# Fitting a nanobody to a DUF3630 family protein

The site on this bacterial DUF3630 family protein posed a problem of mixed chemistry. Acidic and basic side chains lay among aromatic and aliphatic ones, so a binder had to cover nonpolar surface while accommodating the charges beside it.

Target sequence: MSGLKNILFSDKPGKPLEVDICAVPGWDGFDKLIQFLKNEYSVEIINCIDGPDARRWTLKAEGQEFELRHEDPYGNSLVAPTSASESIVRKIALDLEKRLAHLR

Starting nanobody (VHH): QVQLQESGGGLVQPGGSLRLSCAASGSISNILNVGWYRQTPGNQRELVATIVADVYIYYADSLKGRFTISRENAENTVYLQMNSLKPEDTAIYYCKYSLLIAEFEDTDYWGQGTQVTVSS

All structures and binding effects here were computed, and would need experiments to confirm them. At each step a script made a mutation in the template, meaning the best binder so far. Residues are numbered sequentially along each chain, not by an antibody scheme.

## 1. F104L

F104L, in CDR3, was predicted to make the binder far inferior to the template. The phenylalanine had nestled among target V24, F36, L96, L100 and L103, with a backbone hydrogen bond to target K32. The leucine variant could not be placed reliably, perhaps because a smaller side chain underfilled this hydrophobic pocket.

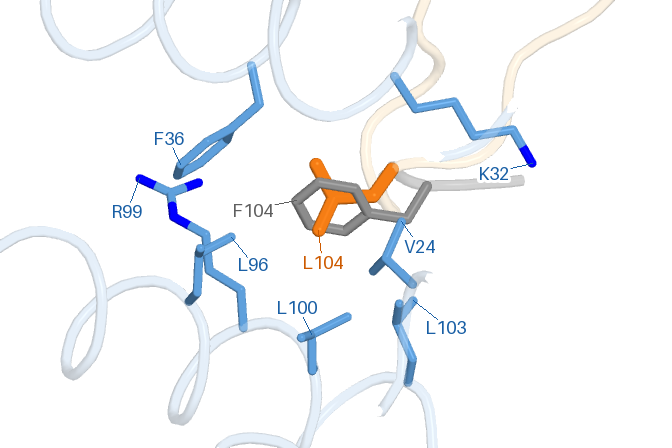
Binder F104L, with the old side chain gray, the new one orange, and target V24, K32, F36, L96, R99, L100 and L103 blue. The close-ups each come from a single predicted structure, whose polar contacts are dashed; the text counts only contacts that most of the models share.

## 2. A53R

Once A53R was in CDR2, computed affinity was much lower. Alanine had rested against target K38 and formed a backbone hydrogen bond to it. No dependable complex emerged with arginine, whose bulk and positive charge probably suited that lysine poorly.

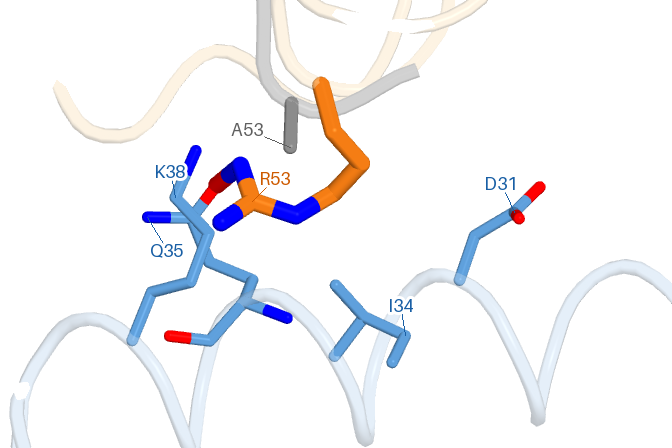
Binder A53R with target D31, I34, Q35 and K38.

## 3. A53E

With A53E, binding was expected to fall sharply relative to the template. Glutamate might have paired with target K38, but the binder's position became uncertain. Since both charges fared badly, size was the likelier obstacle.

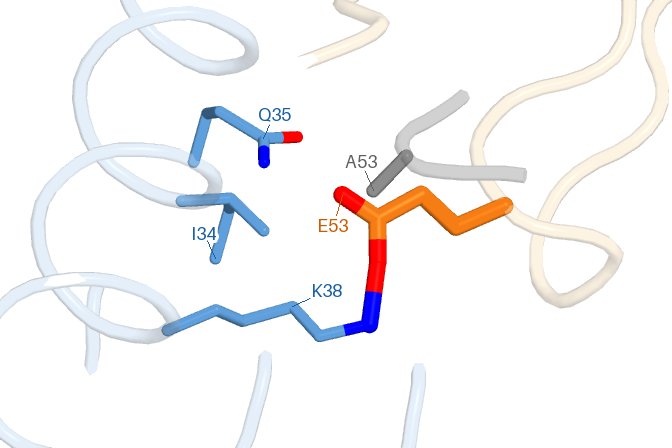
Binder A53E beside target I34, Q35 and K38.

## 4. A53S

Predicted affinity after A53S was about unchanged. Serine exchanged the contacts with target K38 for a hydrogen bond to target Q35, while binder L100 settled against target K32. This supported a preference for small residues at position 53, where the template kept alanine.

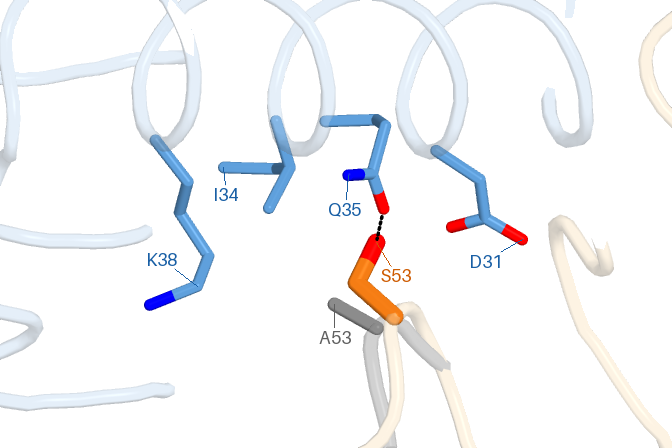
Binder A53S with target D31, I34, Q35 and K38.

## 5. K96Y

The K96Y variant showed reduced binding in the model. This lysine, at the base of CDR3, had only grazed target D28, and tyrosine left no well-defined complex. Losing a positive charge near that aspartate may have mattered.

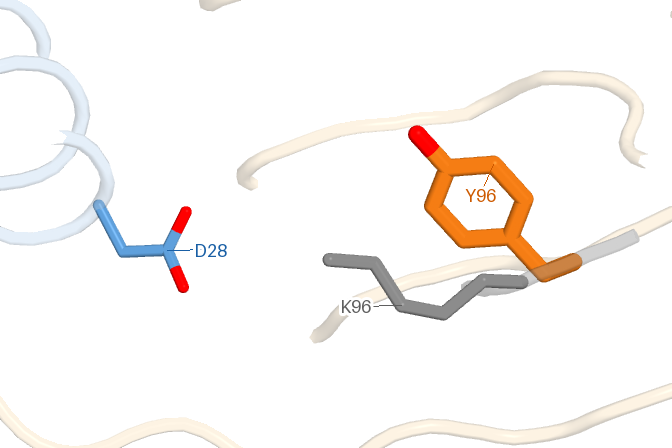
Binder K96Y and target D28.

## 6. F104I

F104I left the binder far behind the template in predicted binding. The ring had lain against target V24, F36 and nearby leucines, whereas isoleucine gave no trustworthy arrangement. Hydrophobicity alone seemed insufficient for this pocket.

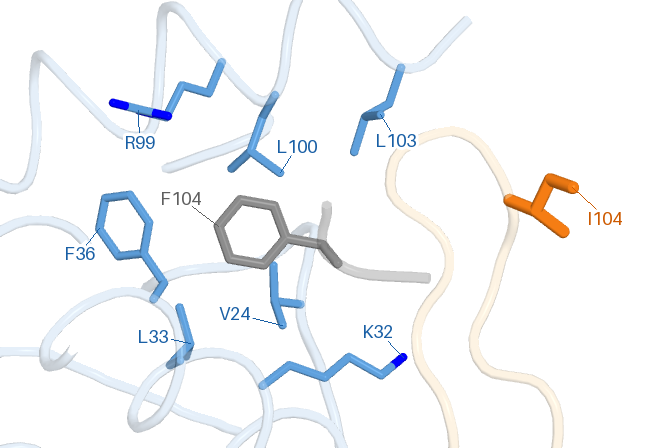
Binder F104I overlaid on the template's pose, with target V24, K32, L33, F36, R99, L100 and L103.

## 7. D106L

With D106L in CDR3, modelled affinity was much lower. Aspartate had formed a salt bridge with target K32, although it also sat near the like charge of target D28. The leucine variant found no clear placement, plausibly because a greasy side chain suited these charged neighbours badly.

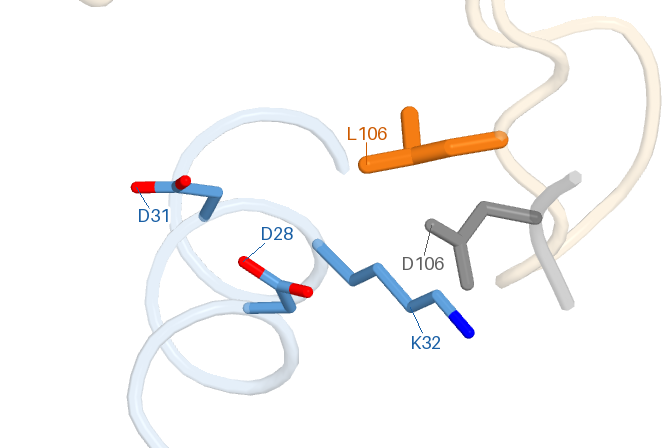
Binder D106L with target D28, D31 and K32.

## 8. D106S

For D106S, binding was expected to increase, and this variant became the template. Serine gave up the salt bridge and only brushed target K32, while binder N33 gained a hydrogen bond to target D28. A small polar residue probably relieved the repulsion with D28 without adding leucine's nonpolar bulk.

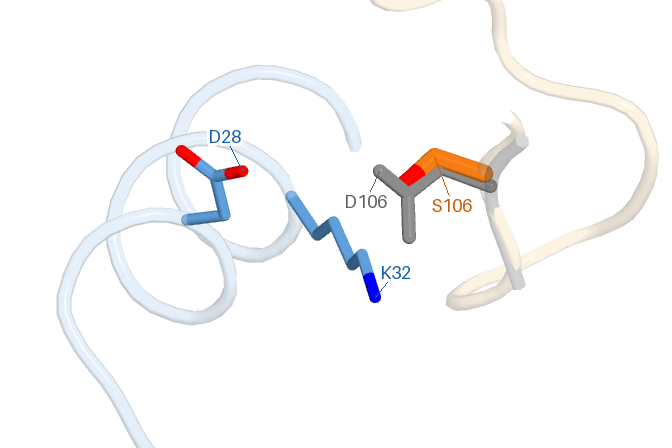
Binder D106S with target D28 and K32.

## 9. N33S

Computed affinity after N33S, in CDR1, was greatly reduced. The asparagine had hydrogen-bonded to target D28 and D31. Serine was possibly too short to do the same, and the binding geometry became uncertain.

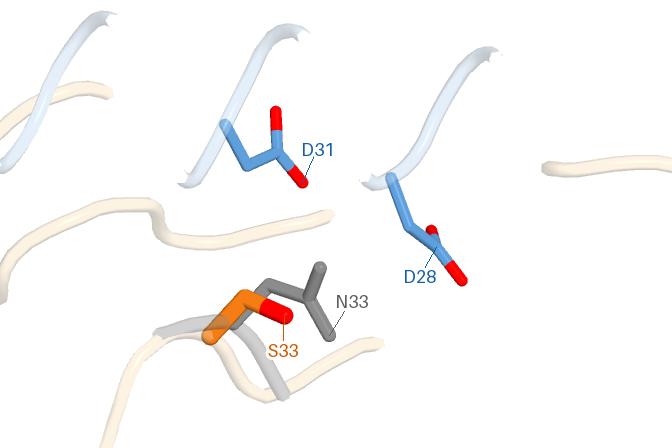
Binder N33S with target D28 and D31.

## 10. K96F

The K96F variant showed weaker predicted binding. In this template, the lysine formed a salt bridge with target D28, whereas phenylalanine made no consistent contact. Binder N33 also lost its hydrogen bond to D28, and one gained between binder Y56 and target D50 apparently did not compensate.

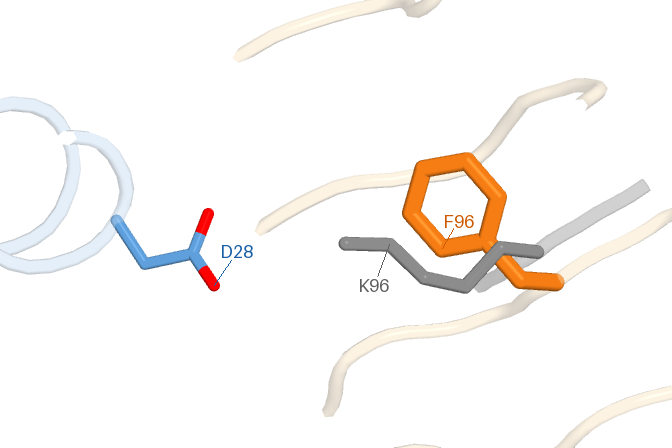
Binder K96F and target D28.

## 11. F104I

F104I, now on the template carrying D106S, was again predicted to make a far poorer binder. Phenylalanine had still contacted target V24, F36, L96 and L100, and isoleucine yielded no credible complex. The nearby serine had apparently not relaxed the pocket's demands.

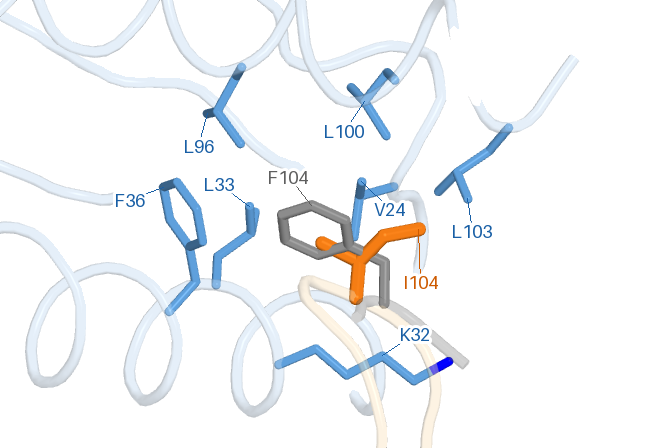
Binder F104I with target V24, K32, L33, F36, L96, L100 and L103.

## 12. S106W

Once S106W was in the sequence, predicted affinity dropped steeply. Serine had scarcely reached target K32, and the tryptophan variant could not be positioned with confidence. As with leucine, a large hydrophobic group seemed ill suited to this charged spot.

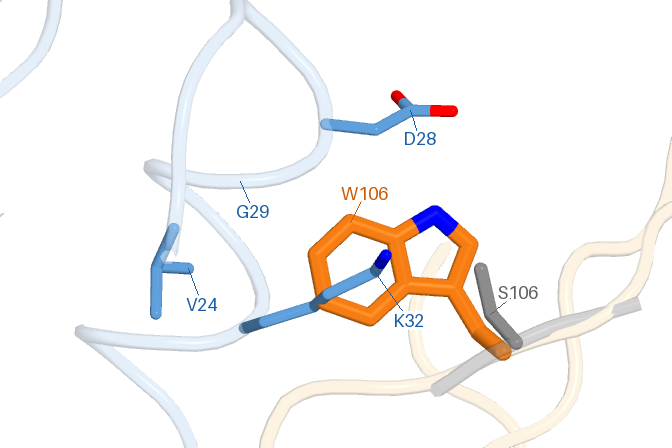
Binder S106W overlaid on the template's pose, with target V24, D28, G29 and K32.

## 13. F104Y

With F104Y, binding was expected to decrease greatly. Tyrosine kept the ring that had sat among target V24, F36, L96 and L100, yet no reliable fit resulted. Its hydroxyl may have been too costly to bury, or may simply have lacked room.

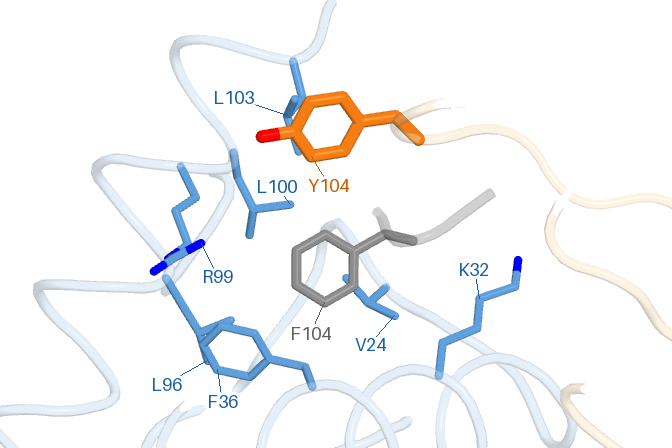
Binder F104Y overlaid on the template's pose, with target V24, K32, F36, L96, R99, L100 and L103.

## 14. K96R

Modelled affinity after K96R was essentially level, and the template kept lysine. Arginine preserved the salt bridge with target D28. Set against the tyrosine and phenylalanine results, this suggested that positive charge was the useful feature here.

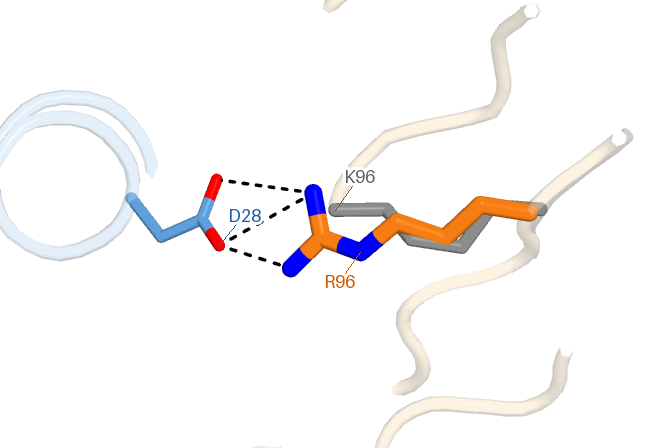
Binder K96R and target D28.

## 15. L32R

The L32R variant showed much weaker computed binding. This CDR1 leucine had leaned on target D31 and K32, and arginine left the complex poorly defined. Any attraction to D31 may have been outweighed by lost packing or repulsion from K32.

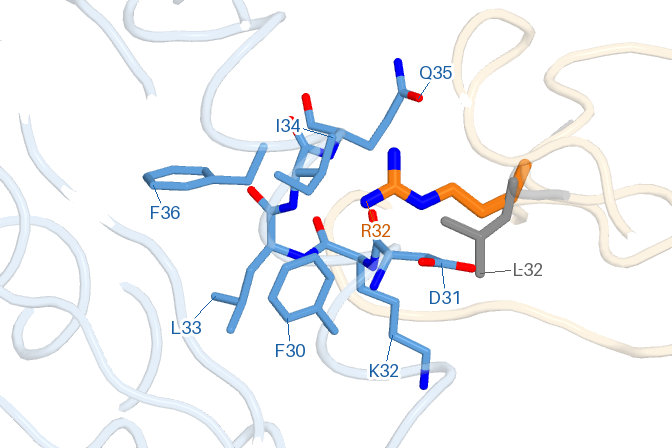
Binder L32R overlaid on the template's pose, with target residues F30 through F36.

## 16. I31T

I31T, also in CDR1, was predicted to make the binder far worse than the template. Isoleucine had only skimmed target Q35, yet threonine gave no dependable placement. The contacts did not explain so large a loss.

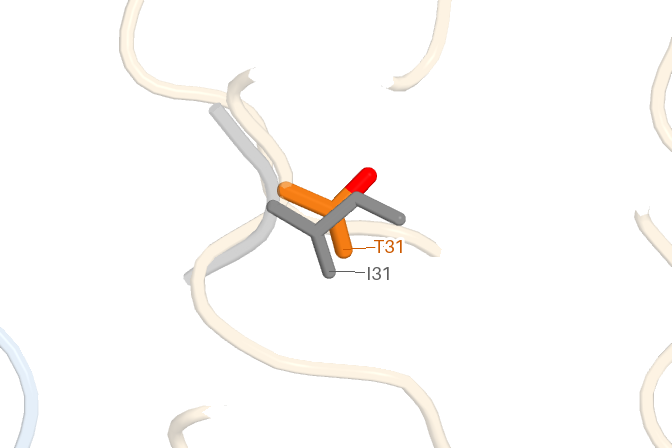
Binder I31T overlaid on the template's pose, with no target residue near enough to draw.

## 17. D108N

With D108N in CDR3, expected affinity was much lower. The aspartate had been close to target D28, so removing its charge might have eased repulsion, but the binder's orientation became uncertain. The interface contacts offered no explanation.

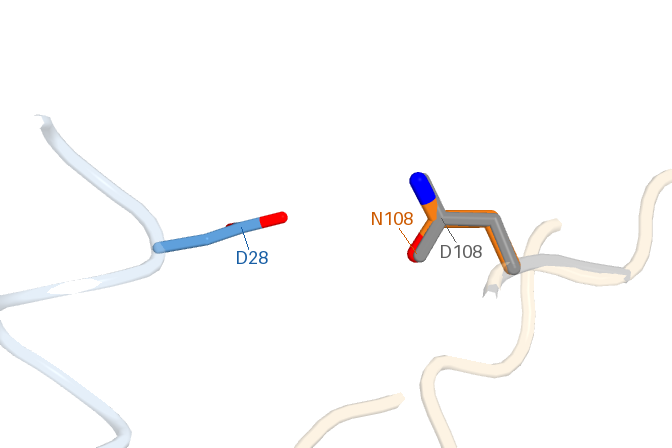
Binder D108N overlaid on the template's pose, with target D28.

## 18. E103L

For E103L, in CDR3, binding was predicted to rise, and the mutation joined D106S in the template. Glutamate had formed a salt bridge with target R99 while lying near the like-charged target E40. Leucine instead pressed against target F36, R99 and L103, probably extending the hydrophobic contact beside binder F104 while removing a repulsion.

Elsewhere, binder N30 gained a hydrogen bond to target N39, and binder L32 and A53 met target Q35 and W57, respectively. Binder N33 and K96 lost their bonds to target D28, and binder V52 left target D31.

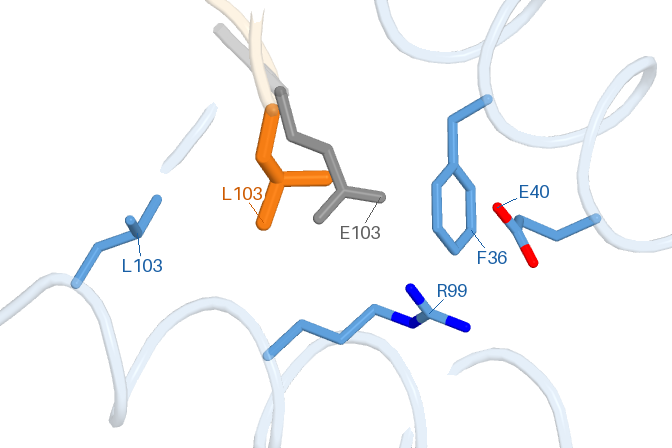
Binder E103L with target F36, E40, R99 and L103.

## 19. Y58K

Predicted affinity after Y58K, in CDR2, was improved, and the mutation was kept. The tyrosine had touched target D50 in the starting design, but had no persistent contact in this template, and neither did lysine. The contacts therefore left the gain unexplained, although longer-range attraction to D50 was conceivable.

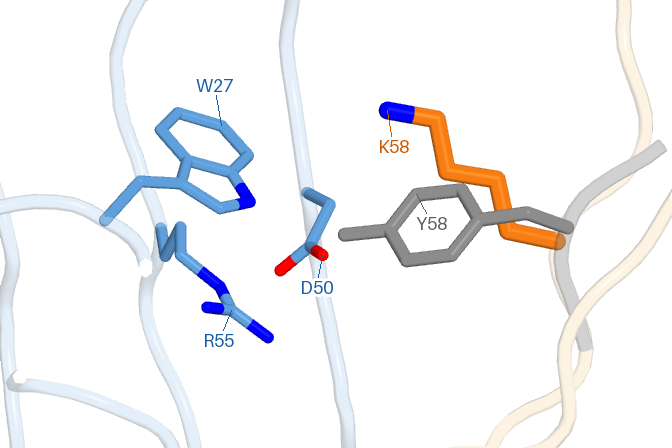
Binder Y58K with target W27, D50 and R55.

## The resulting design

The best design was Y58K+E103L+D106S. It was predicted to bind far better than the starting nanobody, with moderate confidence in the modelled interface.

Final sequence: QVQLQESGGGLVQPGGSLRLSCAASGSISNILNVGWYRQTPGNQRELVATIVADVYIKYADSLKGRFTISRENAENTVYLQMNSLKPEDTAIYYCKYSLLIALFESTDYWGQGTQVTVSS

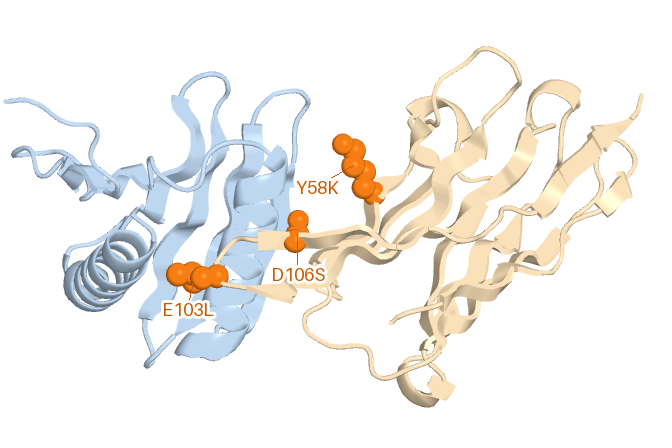
The whole final complex, with the target pale blue, the binder pale orange, and the Y58K, E103L and D106S side chains as orange spheres.

## What this target wants from a binder

The predictions favored a hydrophobic CDR3 anchor. Binder F104 sat among target V24, K32, L33, F36, L96 and L100, and leucine, isoleucine and tyrosine were all poor substitutes. Beside it, binder position 103 did better with leucine than with glutamate.

In CDR1, the models preferred leucine at 32, against target D31, K32 and Q35, and asparagine at 33, hydrogen-bonded to target D31. In CDR2, they favored a small residue, alanine or serine, at 53 near target K38. Binder V52, V55 and Y56 covered the target's strands, but were never varied.

Around these contacts, the predictions favored small, polar serine at binder position 106, lysine at 58, and a positive charge at 96, although its salt bridge was absent from the final model. They argued against long charged side chains at 53, arginine at 32, aromatics at 96 and bulky hydrophobes at 106. They also favored keeping binder I31 and D108, where even modest mutations were costly for reasons the contacts did not reveal.